Side-chain substitutions in a nanobody against a CBS domain protein

The target is a CBS domain-containing protein from Bacillota: MPPVRKVLDLTLPLEACPAVRAEDTLQEAVAVLRAGTGRGQTALLVVDEAGQPVGILTLELVLHAFEPDFVETSTWKLPVFWSTFFDDKCREQVRRKVRDVMQPLETVAALEARDPLPKALHAMASSGLPLLPVVRDGRVIGVLRINELIEAIGKAIG

The starting binder is a nanobody, numbered sequentially along its chain: QVQLAETGGGLVQPGGARTLSCAASESISNIDLMGWYRQAPGKPRELVAEISSYDKIFYGDSLKGRFTISRDNAANTVNLQMNNLAPEDTALYYCNAVLDIGYSDVDYWGQGTQVTVSS

The site combines the target's N-terminal stretch, including Arg5, Lys6, Leu8 and Asp9, with a loop bearing Arg114 and strands bearing Arg136, Arg139 and Ile141. It is rich in positive charge. All structures and effects here come from a structural model, so they are plausible predictions that no measurement has confirmed. Each variant is compared with the parent, the best design so far.

With F58V in CDR2, computed binding goes up. The binder's Phe58 lies against target Arg136, Arg139 and Ile141, whereas valine leaves Arg139 and touches Leu8. Binder Asp32 and Glu50 also gain salt bridges to target Arg5 and Arg114, although Asp32 loses hold of Val4. The smaller side chain may let the nanobody settle differently. This variant becomes the parent.

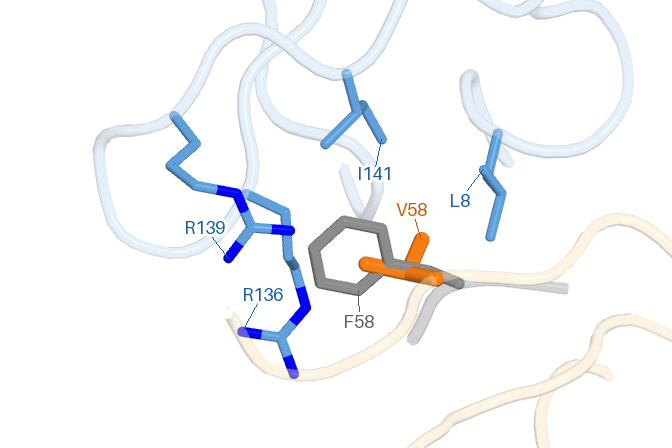
F58V beside target Leu8, Arg136, Arg139 and Ile141, with the old side chain gray, the new one orange and target residues blue. Only one of the repeated predictions is pictured each time, with dashes for its possible hydrogen bonds; a bond that most other predictions lack is treated as absent in the text.

Y54D/Y59F, both in CDR2, sends computed binding far down and leaves no reliable pose. In the parent, Tyr54 covers the target from Pro2 to Val4, touches Asp9 and hydrogen-bonds to the Pro2 backbone, while Tyr59 bonds to target Arg139 through its own backbone. An aspartate might repel Asp9, but the substitutions cannot be separated.

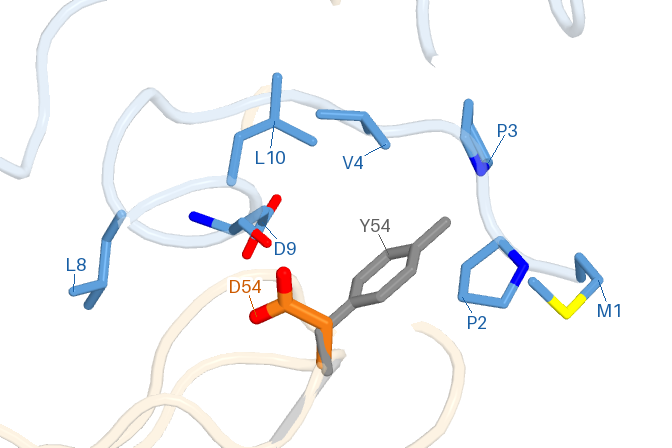
Y54D, laid onto the parent's pose, near target Pro2, Pro3, Val4 and Asp9.

Computed binding also goes down sharply for L33E/Y54N, and the model cannot place the binder with confidence. Leu33, in CDR1, rests against target Arg114 in the parent. Glutamate looks complementary to arginine, but may be costly to bury where a hydrocarbon sat. Losing the Tyr54 ring could also contribute.

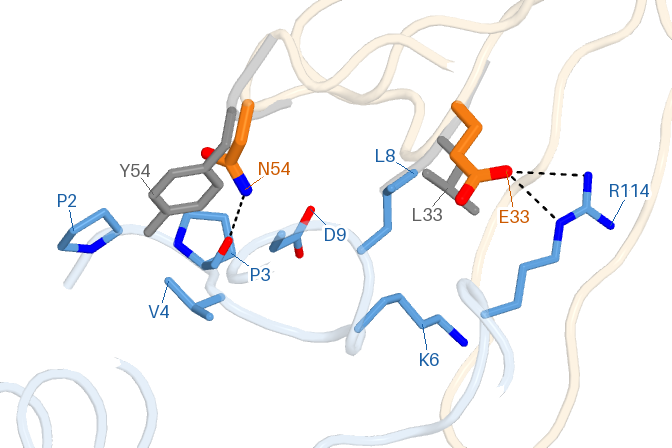
L33E/Y54N with target Pro2, Pro3, Val4, Lys6, Asp9 and Arg114.

E50D, in CDR2, brings computed binding down, with no dependable pose. The parent's Glu50 forms salt bridges with target Arg114 and Arg136. Aspartate keeps the charge but is one methylene shorter, which suggests that reach matters here.

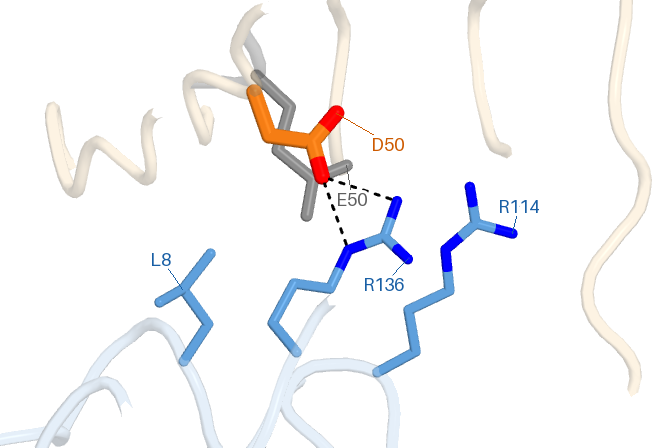
E50D with target Leu8, Arg114 and Arg136.

For Y59Q/D107W, computed binding goes down steeply and the pose becomes uncertain. Glutamine could in principle keep the backbone bond from position 59 to target Arg139. Tryptophan cannot replace the salt bridge from CDR3 Asp107 to target Arg114, making it the likelier, though unproven, cause.

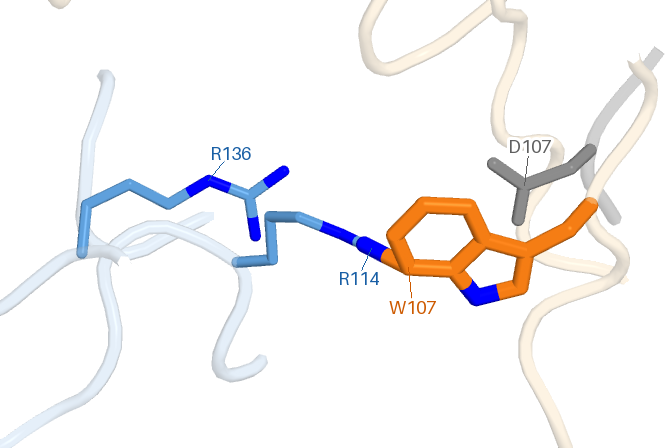
D107W with target Arg114 and Arg136.

S29T/Y54F leaves computed binding about level. Position 29, in CDR1, only grazes target Pro2 with either residue. Phe54 keeps contact with Pro3, Val4 and Asp9 but lacks the hydroxyl to bond to Pro2. That bond appears dispensable, as do the Asp32 bridge to Arg5 and the Glu50 bridge to Arg114, which also disappear.

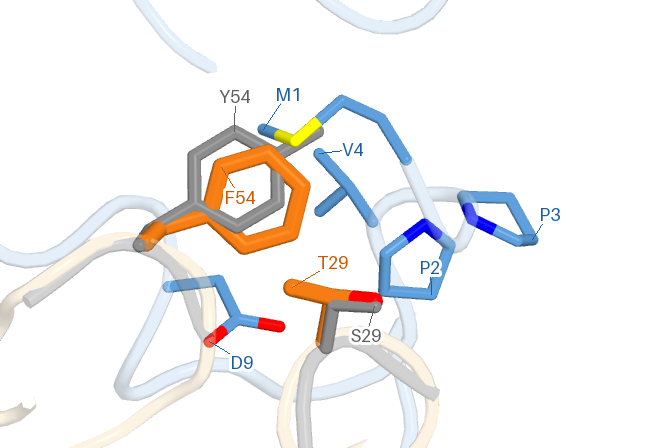
S29T/Y54F with target Met1, Pro2, Pro3, Val4 and Asp9.

L33R/V58Y drives computed binding far down, without a credible pose. Arginine puts positive charge where Leu33 meets target Arg114, and tyrosine restores bulk where Val58 fits among Leu8, Arg136 and Ile141. Repulsion, crowding or both could be responsible.

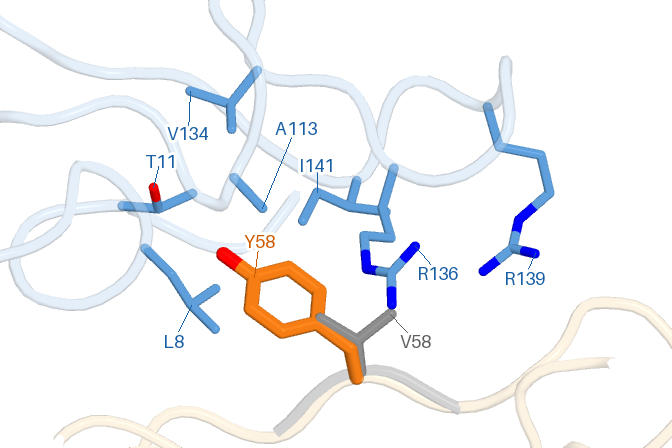
V58Y, laid onto the parent's pose, among target Leu8, Arg136, Arg139 and Ile141.

Y54T makes little difference to computed binding. Threonine gives up target Pro3, Val4 and the bond to the Pro2 backbone, but still touches Pro2 and adds a hydrogen bond to Asp9. A ring is evidently not required, so its loss alone is unlikely to explain the aspartate and asparagine variants.

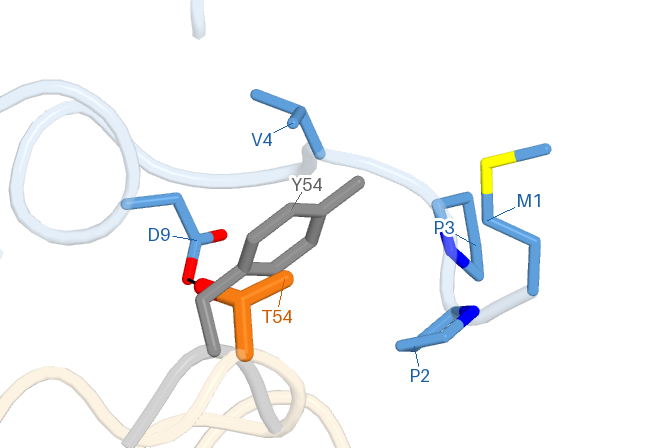
Y54T with target Pro2, Pro3, Val4 and Asp9.

Computed binding holds steady with Y59L. Leucine keeps the backbone hydrogen bond to target Arg139, as expected for a contact that needs no particular side chain. The binder's Glu50 loses its bridge to Arg114 without apparent cost. The parent remains the F58V design.

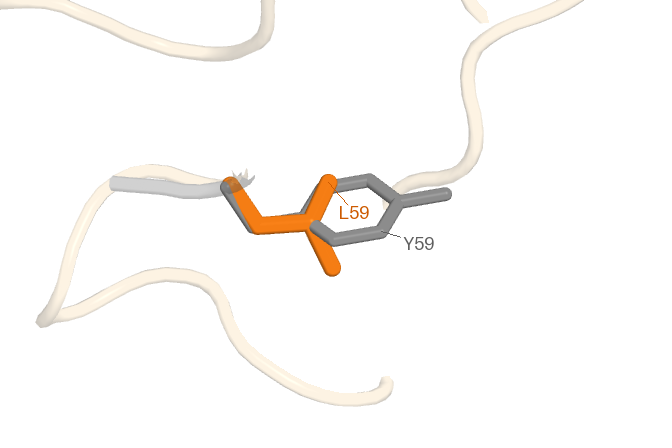
Y59L, with no target residue close enough to be drawn.

Under L33I/Y54R, computed binding goes up. Ile33 trades leucine's firmer contact with target Arg114 for light contact with Lys6, Leu8 and Arg114. Arg54 keeps the bond to the Pro2 backbone and lies against Val4 and Asp9, whose negative charge may suit it, though target Lys155 is also close. Binder Leu47 gains contact with Asp137, while Glu50 leans on Arg136 and lets go of Arg114. Neither substitution can take sole credit, and both pass into the new parent.

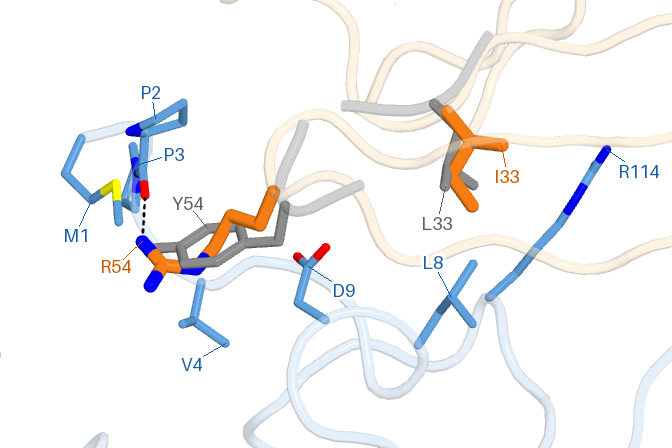
L33I/Y54R with target Pro2, Val4, Leu8, Asp9 and Arg114.

S52G/V98L takes computed binding up again. Glycine, in CDR2, gives up serine's hydrogen bond to target Asp9. In CDR3, Val98 touches target Arg114, and the longer leucine reaches Lys6 too. Ile33 now sits firmly against those same residues, Glu50 regains Arg114, and Arg54 is no longer near Lys155. Better packing along the lysine and arginine side chains plausibly outweighs the lost bond. The pair is carried forward as the parent.

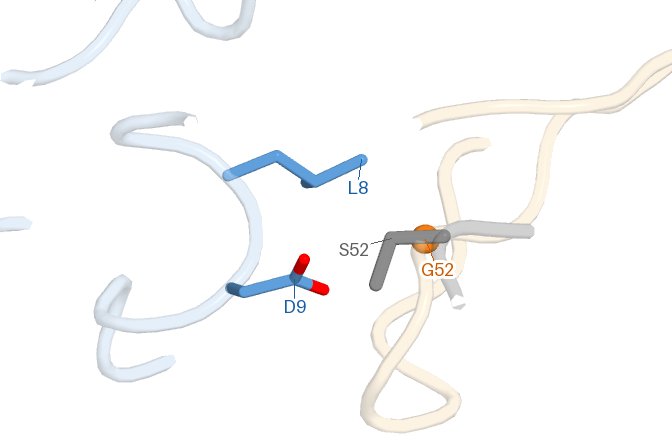
S52G with target Leu8 and Asp9.

With S29F, computed binding goes down. Where serine merely brushes target Pro2, phenylalanine lies against Met1 and Pro2, and its backbone bonds to Arg5. However, binder Arg54 loses a backbone bond to Asp9, and Asp100 stops resting on Arg5 and Lys6. New contact at the edge seems to come at the expense of more useful contacts.

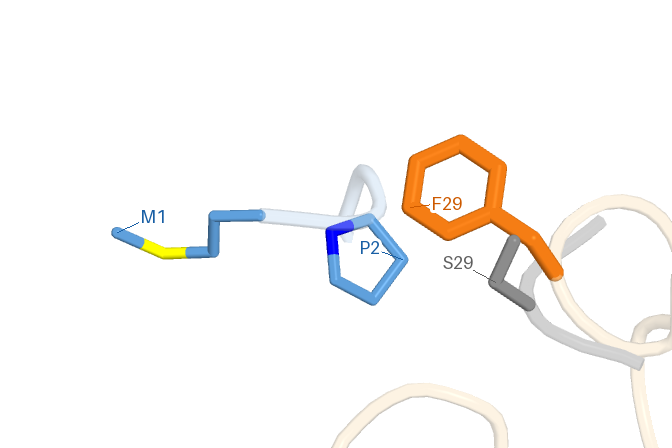
S29F with target Met1 and Pro2.

D100Y, in CDR3, pulls computed binding down. Asp100 lies against target Arg5 and Lys6 and forms a salt bridge with Lys6, whereas tyrosine scarcely reaches Arg5. Losing the charge pair with little in return is the likely cause.

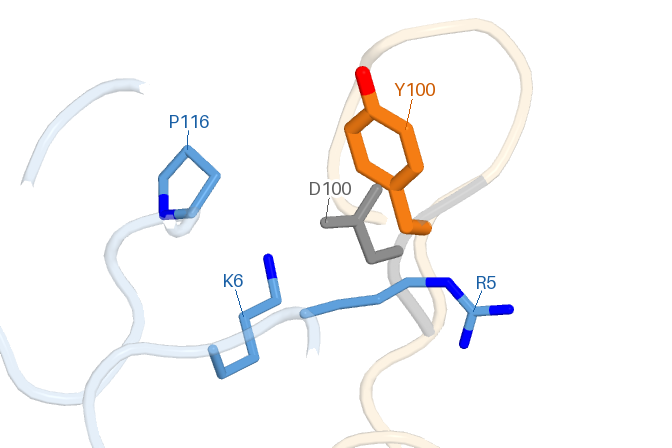
D100Y with target Arg5, Lys6 and Pro116.

Computed binding goes down with S29F/D105N. Phe29 makes the same contacts as before, and Asp100 again loses its packing. In CDR3, Asn105 swaps a salt bridge to target Lys6 for hydrogen bonds to Lys6 and the Arg114 backbone. Since S29F is unfavorable alone, it may account for this result.

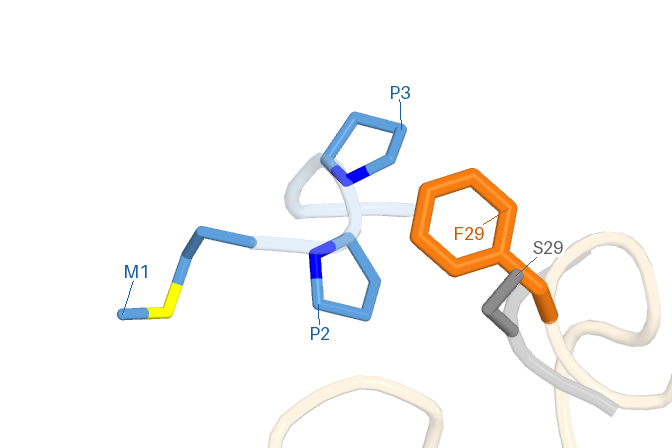
S29F with target Met1, Pro2 and Pro3.

S53K, in CDR2, leaves computed binding essentially unchanged. Lysine loses serine's side-chain bond to target Asp9 but keeps the backbone one. It adds contact with Pro2 and a bond to the Pro3 backbone, while bringing positive charge near Arg5. The gains and costs apparently cancel.

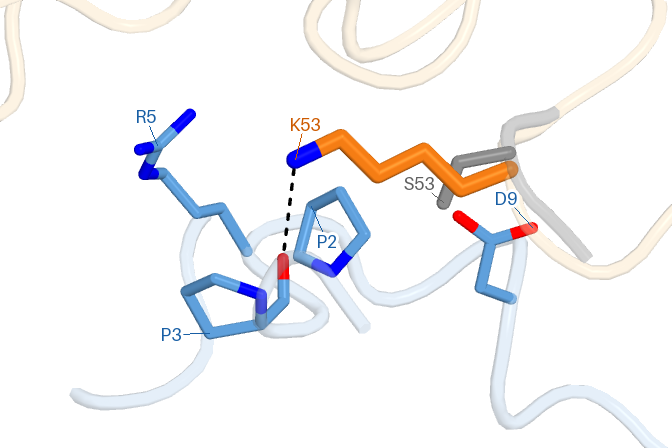
S53K with target Pro2, Pro3, Arg5 and Asp9.

S104Q/D105N, both in CDR3, has no clear effect on computed binding. Neither residue at 104 makes lasting contact with the target. Asn105 again replaces the Lys6 salt bridge with hydrogen bonds to Lys6 and the Arg114 backbone, and binder Tyr103 meets target Pro118. The charge at 105 thus appears replaceable, and the parent stands.

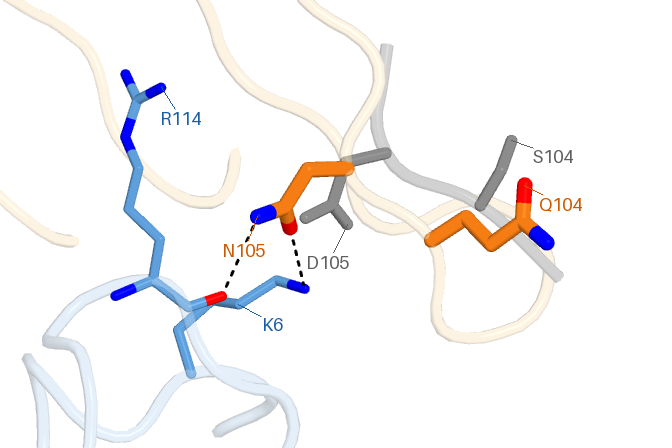
S104Q/D105N with target Lys6 and Arg114.

The best design carries L33I/S52G/Y54R/F58V/V98L. Its modelled interface is confident, and its computed binding is far above that of the starting nanobody.

Its sequence is: QVQLAETGGGLVQPGGARTLSCAASESISNIDIMGWYRQAPGKPRELVAEIGSRDKIVYGDSLKGRFTISRDNAANTVNLQMNNLAPEDTALYYCNALLDIGYSDVDYWGQGTQVTVSS

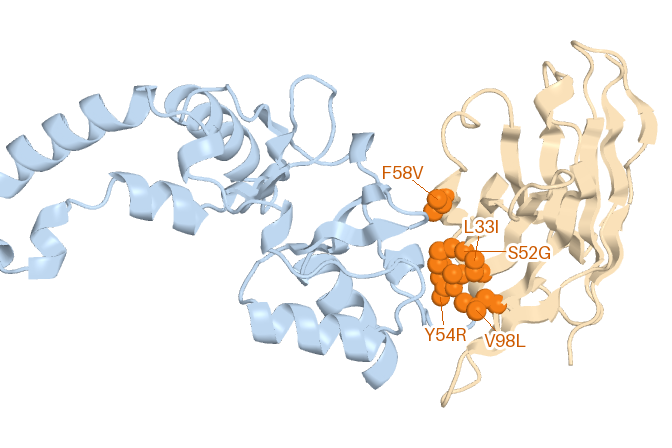
The final complex, with the target pale blue, the binder pale orange and side chains that differ from the start as orange spheres.

The predictions favor a binder that meets this target's positive charges with well-placed acids. Position 50 needs glutamate's reach toward target Arg136 and Arg114, and position 100 favors aspartate beside Lys6. Asp107, paired with Arg114, is worth keeping, although it is changed only in combination. Position 105 accepts a neutral hydrogen-bonding residue.

Alongside these acids, the model favors aliphatic side chains: isoleucine at 33 and leucine at 98 against target Lys6 and Arg114, and a compact valine at 58 against Arg136 and Ile141. Near target Asp9, the best design pairs Gly52 with Arg54, though positions 53 and 54 tolerate some variety. Position 59 contributes through its backbone.

The substitutions to avoid, on these predictions, are shortening Glu50 and placing a ring at 29 or 100. Charge at 33, aspartate or asparagine at 54, tyrosine at 58 and tryptophan at 107 are also suspect, though each appears only alongside another substitution.